Mutations in an antibody Fv against a Rhizobium winged helix-turn-helix protein

The target is a winged helix-turn-helix domain-containing protein from Rhizobium.

Target sequence: GPQSEASTLRNFAGAAEIVFGPHAVVVSGKRIALAPMEMKILRSLFEKQGQISTRKQLIEGVWLHPHAVETRTVDVHIGRLRKAFAGLRNLRIRTIYGAGYALDTTMTSACLSL

Starting Fv, numbered sequentially along each chain: VH: QVQLVQSGAEVKKPGSSVKVSCKASGYTSSRDIFNWVRQAPGQGLEYLGIIFPFNDIINYNEKFKGRVTITADKSTSTAYMELSSLRSEDTAVYYCARDQLVGLFINDRDQVWGQGTMVTVSS VL: DVVMTQSPLSLPVTLGQPASISCRSSQSLVESGEFIKLYWFQQRPGQSPRRLIYQASNRASGVPDRFSGSGSGTDFTLKISRVEAEDVGVYYCMQSFRNGATFGQGTKLEIK

The two are predicted to dock like this:
Amino acid sequence: GPQSEASTLRNFAGAAEIVFGPHAVVVSGKRIALAPMEMKILRSLFEKQGQISTRKQLIEGVWLHPHAVETRTVDVHIGRLRKAFAGLRNLRIRTIYGAGYALDTTMTSACLSL
Amino acid sequence: QVQLVQSGAEVKKPGSSVKVSCKASGYTSSRDIFNWVRQAPGQGLEYLGIIFPFNDIINYNEKFKGRVTITADKSTSTAYMELSSLRSEDTAVYYCARDQLVGLFINDRDQVWGQGTMVTVSS
Amino acid sequence: DVVMTQSPLSLPVTLGQPASISCRSSQSLVESGEFIKLYWFQQRPGQSPRRLIYQASNRASGVPDRFSGSGSGTDFTLKISRVEAEDVGVYYCMQSFRNGATFGQGTKLEIK
Repeated sequence: GPQSEASTLRNFAGAAEIVFGPHAVVVSGKRIALAPMEMKILRSLFEKQGQISTRKQLIEGVWLHPHAVETRTVDVHIGRLRKAFAGLRNLRIRTIYGAGYALDTTMTSACLSL
Repeated sequence: QVQLVQSGAEVKKPGSSVKVSCKASGYTSSRDIFNWVRQAPGQGLEYLGIIFPFNDIINYNEKFKGRVTITADKSTSTAYMELSSLRSEDTAVYYCARDQLVGLFINDRDQVWGQGTMVTVSS
Repeated sequence: DVVMTQSPLSLPVTLGQPASISCRSSQSLVESGEFIKLYWFQQRPGQSPRRLIYQASNRASGVPDRFSGSGSGTDFTLKISRVEAEDVGVYYCMQSFRNGATFGQGTKLEIK
């Protein structure tokens, strides 16, 4: 039925609203189709918005058999998510070298690597 | 200003372990990030790993899996690198380098390096 | 693993002349919405390395403006507009794109 969509998740620190559906997300009014693994990763990052998730944490939280998953696999799926979000201005997936990934919905920064 | 001072040179036998310290002083932060890099005599630079003490995150170069342990003490602004099961090819100068984490960004502009610690592995 | 290949490995230069060092990565370092994680380091004889260039083209603190970086994708260049005696040393590129930071082999700059 029409209520089979995932619940609406609202971030506390940003202006972006993300509505999770079964095969897509709606981000600031734009519908973006996502494969199942990308959907699971995005949801995991969203639940920890503003915090860094290590590749191992993502594997352990998202994959059914985490011991069989190389950390490089996470990077491939992150790349696919980034391509899917290329047109968005208020939602980015940040890479923090040596640490992992974070969902960045809004930035207040004195130092944006200017 | 931040300065990094590393522990003194060490001479070790094969099969033993070495622990190198790297103390930050001056305008330090709990969010300081420490990198470890080594350089064998006459060779290039080789990355060992990185620690984010505030976030409790550590990442190692896979080449050294199981032999390198990186830790930090936030209260003393000191990072440590321990390399076990030493071999003669581990003879190198070991460097620490500090970066700053600002929000979700590593501030790349103001990296500081320690003076290096010579570790010699010989029978 | 991203392999970084520098050229040349040895670079004799006349004082006052320009120098150019190439660095090529085995895969693209460009990703949408991210700065390019390509860096240049200088190691003078007997000294610790220091960062010269970050994010492919930005000078680190205290680095003279005769040093410049350029490039994108897989091909990157460090240039010194006029080589001075203090520029003698080994220059390394490094990537930290996603995981497993790696250095190039180094380019030894000498005054001929």

Every structure and binding outcome here is a computed prediction rather than a measurement.

In the starting design, VH L104 of CDR-H3 rests against target A102 and D104, and VH I106 against target I96. Where would you sort VH L104→F + VH I106→E: stronger binder, weaker binder, or no change? No real change is predicted, so the starting design remains the current lead. The phenylalanine touches target G50 and D104, while the glutamate trades the I96 contact for a hydrogen bond to the target Y97 backbone. VH I50 loses its packing with target G98, as does VL E34 with target R94. Gains and losses may simply cancel.

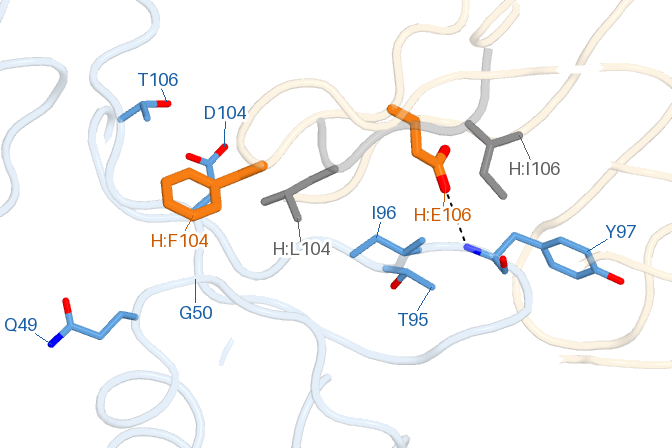
VH L104→F + VH I106→E near target G50, I96, Y97 and D104, with old side chains gray, new ones orange and target residues blue. Each close-up shows one of several predicted models, with close polar atoms joined by dashes; only those that persist from model to model count as bonds in the text.

VL E31 in CDR-L1 forms a salt bridge with target R82, while framework residue VL Y54 has no consistent target contact. Is it true, as my colleague thinks, that VL E31→R + VL Y54→W binds more poorly than the current lead? Yes, the prediction sides with my colleague. The mutant cannot be placed reliably on the target. Repulsion between the two arginines is a plausible cause, though the tryptophan may also contribute.

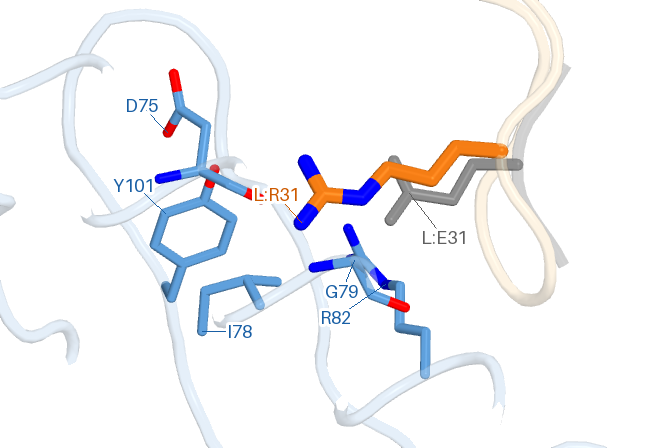
VL E31→R laid onto the earlier design's pose, near target D75 and R82.

VH I50 in CDR-H2 lies against target Y97 and G98, and VH I106 touches the neighboring target I96. How would you rate VH I50→M + VH I106→S: helps, hurts, or neutral? It hurts predicted binding badly, and no trustworthy complex emerges. Serine removes most of an isoleucine's hydrophobic surface, and methionine is more flexible than the branched residue it replaces. Either could loosen the hold on this stretch of the target.

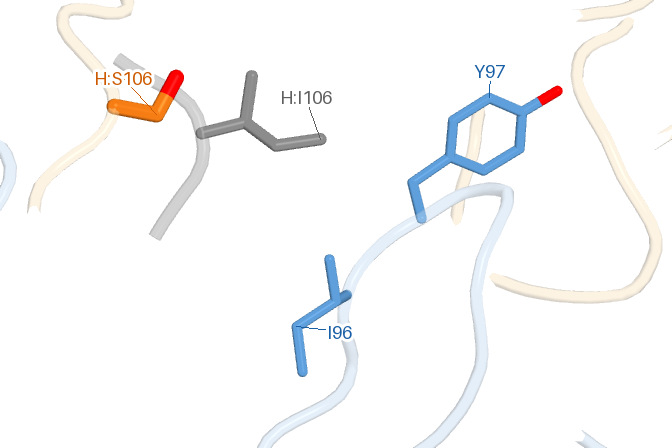
VH I106→S overlaid on the earlier pose, beside target I96 and Y97.

Take VH I50 alone, with its contacts to target Y97 and G98. In which direction does VH I50→F shift affinity? Downward; affinity is predicted to drop. The mutant's position on the target is uncertain, but a reasonable inference is that a rigid ring fits poorly in the space isoleucine occupies beside this loop.

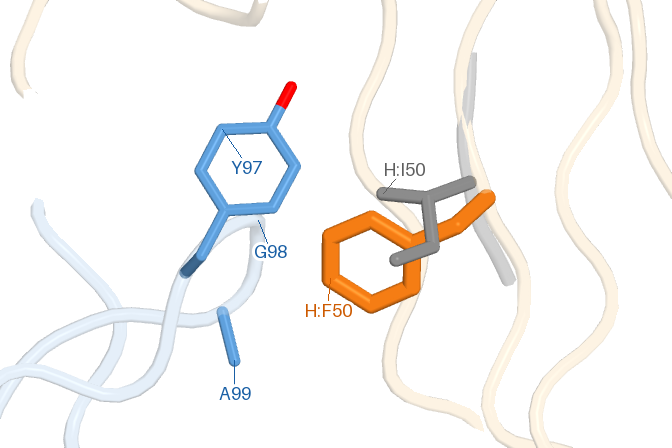
VH I50→F superimposed on the earlier pose, with target Y97, G98 and A99.

VL G100 in CDR-L3 only grazes target Y97. Is the VL G100→P mutant going to bind worse? No, it is predicted to bind better, and it becomes the current lead. Proline makes just as little contact with the tyrosine, so contacts do not explain the gain. Exchanging the most flexible backbone for a restricted one may hold the loop in a shape suited to binding.

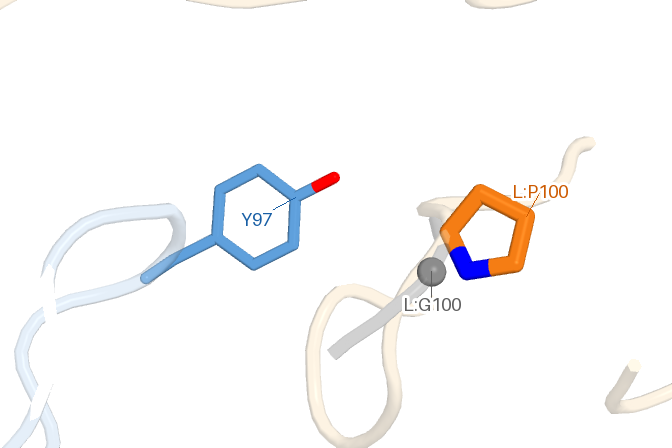
VL G100→P beside target Y97.

VH F105 in CDR-H3 leans on R94, in a strand of the target. Does VH F105→Y belong under stronger binder, weaker binder, or no change? No change, as modeled, and the mutation is left behind. Tyrosine keeps the packing and adds hydrogen bonds to target R94 and D104. These may only repay the cost of taking the polar groups away from water.

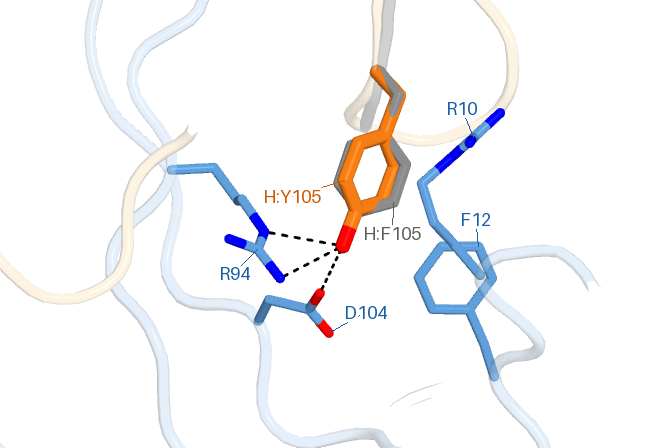
VH F105→Y near target R94 and D104, with the old binder laid onto the new pose.

VH D110, also in CDR-H3, makes no lasting contact with the target. My colleague suspects that VH D110→S weakens binding; do you agree? No, predicted binding is comparable, and the current lead stays. Serine finds no steady partner either, which fits a position with little direct role. The contact between VH I106 and target I96 disappears without an evident penalty.

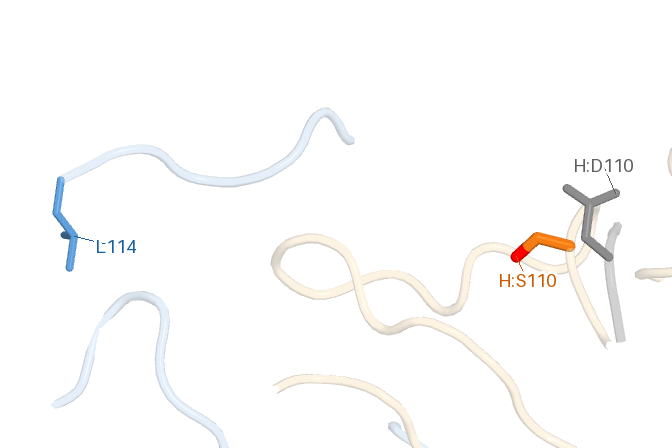
VH D110→S, shown with target L114.

VH N59 in CDR-H2 sits against target G98, whereas VH R109 in CDR-H3 has no regular partner on the target. Does VH N59→Q + VH R109→W help, hurt, or make no difference? It hurts, by a large predicted margin, and leaves no dependable bound arrangement. The longer glutamine could crowd the target loop, or the tryptophan could reshape CDR-H3. This pair cannot separate those explanations.

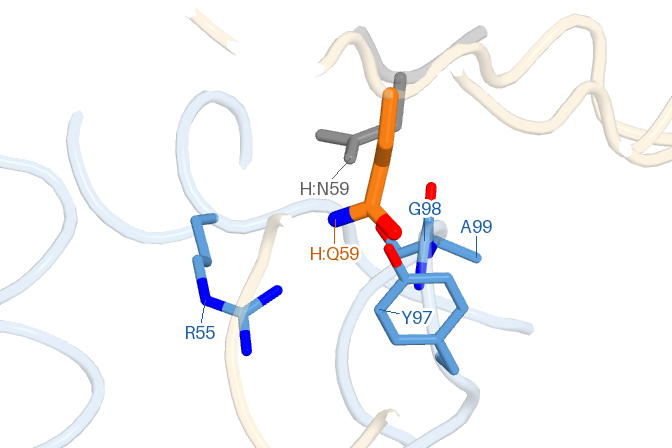
VH N59→Q laid onto the earlier pose, near target R55, Y97 and G98.

In CDR-L1, VL S32 brushes target R82 and A86, and VL K37 donates a hydrogen bond to the backbone of target T95. Which way do you expect VL S32→I + VL K37→R to move affinity? Downward; computed affinity falls, and the pair is dropped. Yet isoleucine packs against target A86 and arginine retains the hydrogen bond. Elsewhere, VH I57 gains contact with target I52 while VH L104 loses target G50. These contacts offer no clear explanation for the decline.

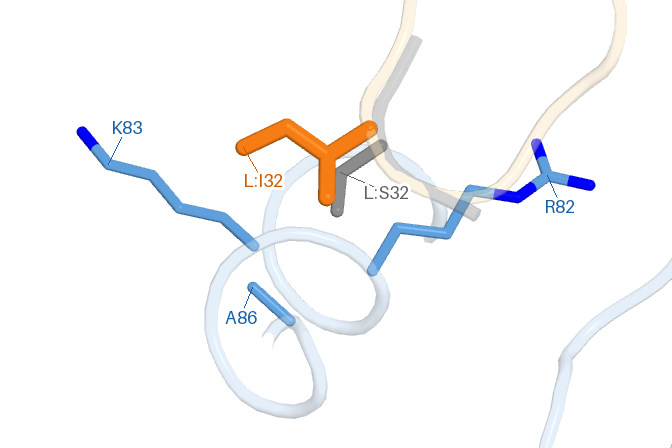
VL S32→I near target R82, K83 and A86.

VH F52 in CDR-H2 covers target I96, G98 and A99, while VH N55 just reaches target I52. Will VH F52→E + VH N55→Y bind the target worse? Yes, far worse in the prediction, with no convincing placement of the Fv. The likeliest reason is that a charged carboxylate replaces an aromatic ring on a nonpolar patch, although the tyrosine's share is unknown.

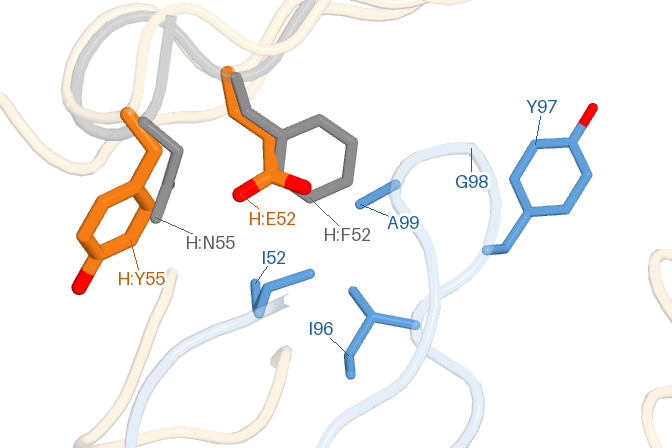
VH F52→E + VH N55→Y overlaid on the earlier pose, with target I52, I96, G98 and A99.

Back in CDR-L3, VL S96 presses against target Y97, which VL P100 touches only lightly. Which bin takes VL S96→L + VL P100→A: stronger, weaker, or unchanged? Weaker, and predicted to be much weaker. The complex is too uncertain to supply new contacts. Removing the proline may relax the loop, and the branched leucine may fit awkwardly beside the tyrosine, but neither mutation is tested alone.

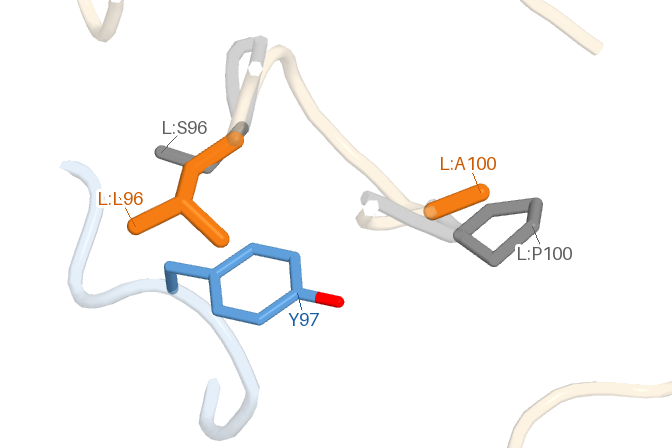
VL S96→L + VL P100→A around target Y97.

The current lead still has VH F105 against target R94, and its CDR-L3 residue VL N99 scarcely meets target Y97. Is my colleague right to think that VH F105→E + VL N99→E binds more poorly? No, it is predicted to bind more strongly, and both mutations join VL P100 in the current lead. VH E105 forms a salt bridge with target R94. VL E99 forms another with target R55, packs against Y97 and hydrogen-bonds to the G98 backbone. Matching acids to the target's arginines probably helps, though the credit cannot be divided between them.

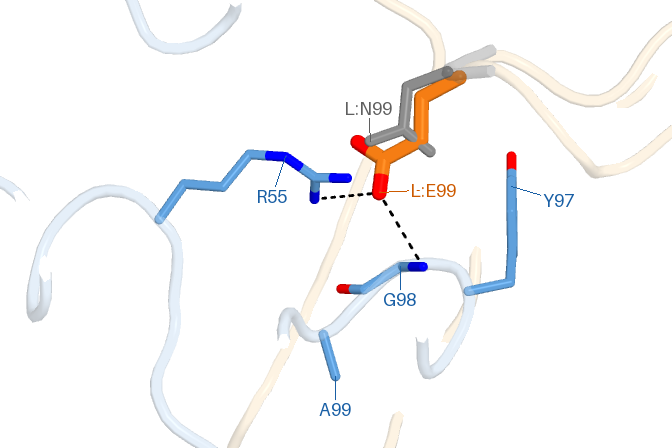
VL N99→E with target R55, Y97 and G98.

VH N55 remains in marginal contact with target I52, and VL S96 lies against target Y97. What is your rating of VH N55→L + VL S96→M: helpful, harmful, or neutral? Helpful for predicted binding, so this mutant becomes the current lead. Leucine still only skims target I52, and methionine keeps the Y97 contact. In CDR-L1, VL E34 regains a salt bridge with target R94 while VL E31 loses its bridge with target R82. A flexible, unbranched methionine might settle against the tyrosine more easily than leucine at that position, but the contacts do not establish which mutation matters.

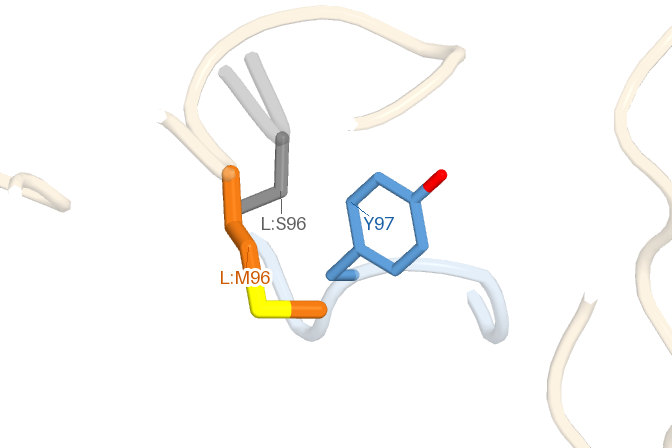
VL S96→M next to target Y97.

With VL M96 now resting on target Y97, in which direction does VL M96→E shift affinity? Neither; affinity is expected to stay about the same, and methionine is retained. Glutamate also packs against the tyrosine. VL E31 recovers its salt bridge with target R82, while VL G33 loses its backbone hydrogen bond to target R94 and VL F35 loses contact with target L112. These shifts may offset one another, and the position does not appear to require a hydrophobic side chain.

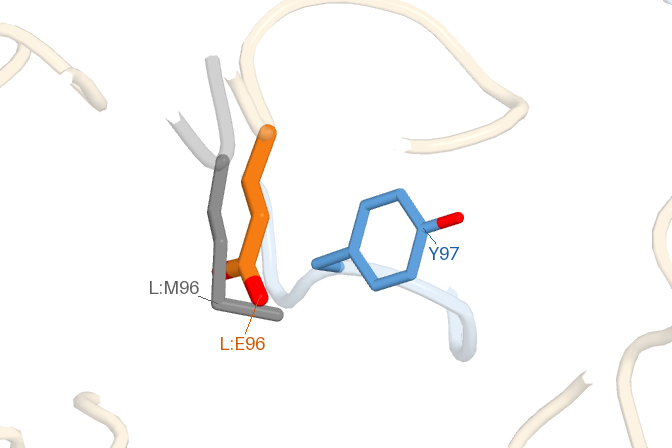
VL M96→E alongside target Y97.

The best design overall carries VH N55→L + VH F105→E + VL S96→M + VL N99→E + VL G100→P. It is predicted to bind far better than the starting design, with moderate confidence in its modeled interface.

Final Fv: VH: QVQLVQSGAEVKKPGSSVKVSCKASGYTSSRDIFNWVRQAPGQGLEYLGIIFPFLDIINYNEKFKGRVTITADKSTSTAYMELSSLRSEDTAVYYCARDQLVGLEINDRDQVWGQGTMVTVSS VL: DVVMTQSPLSLPVTLGQPASISCRSSQSLVESGEFIKLYWFQQRPGQSPRRLIYQASNRASGVPDRFSGSGSGTDFTLKISRVEAEDVGVYYCMQMFREPATFGQGTKLEIK

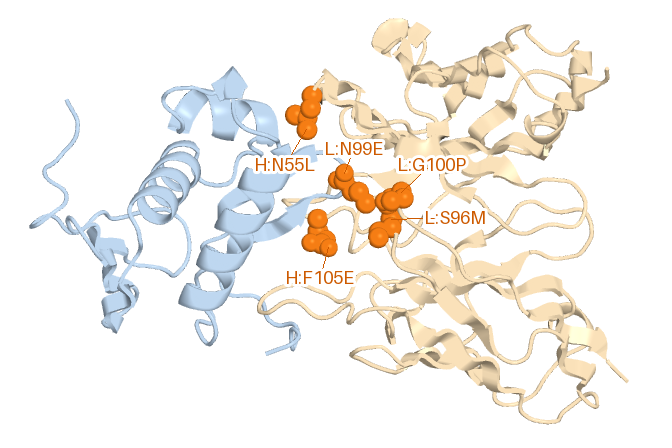
The whole final complex, with the target pale blue, the binder pale orange and side chains that differ from the start as orange spheres.

What, then, does this target want from a binder? The predictions favor a close fit around target residues I96 to A99. Target Y97 is surrounded by VH Y47, VH I50, VL M96, VL E99 and VL A101, while VH F52, I57, N59 and I106 cover its neighbors. The preferred designs keep an aromatic ring at VH 52, isoleucine rather than phenylalanine at VH 50, and proline at VL 100, probably for loop shape. At VL 96, methionine and glutamate serve about equally.

Around that center, the predictions favor acids facing the target's arginines: VL E99 at R55, VL E34 at R82 and R94, and VL E31 near R82. The case for VH E105 is less secure, since it arrives with a partner mutation and its salt bridge is not among the final contacts. VH L55 is likewise never tested alone.

The predictions argue against a bulky ring at VH 50. More tentatively, because the evidence comes from paired mutations, they discourage a charge at VH 52, a positive residue at VL 31, and removal of the proline at VL 100. An added hydrogen bond, as with tyrosine at VH 105, is not by itself enough to improve predicted binding.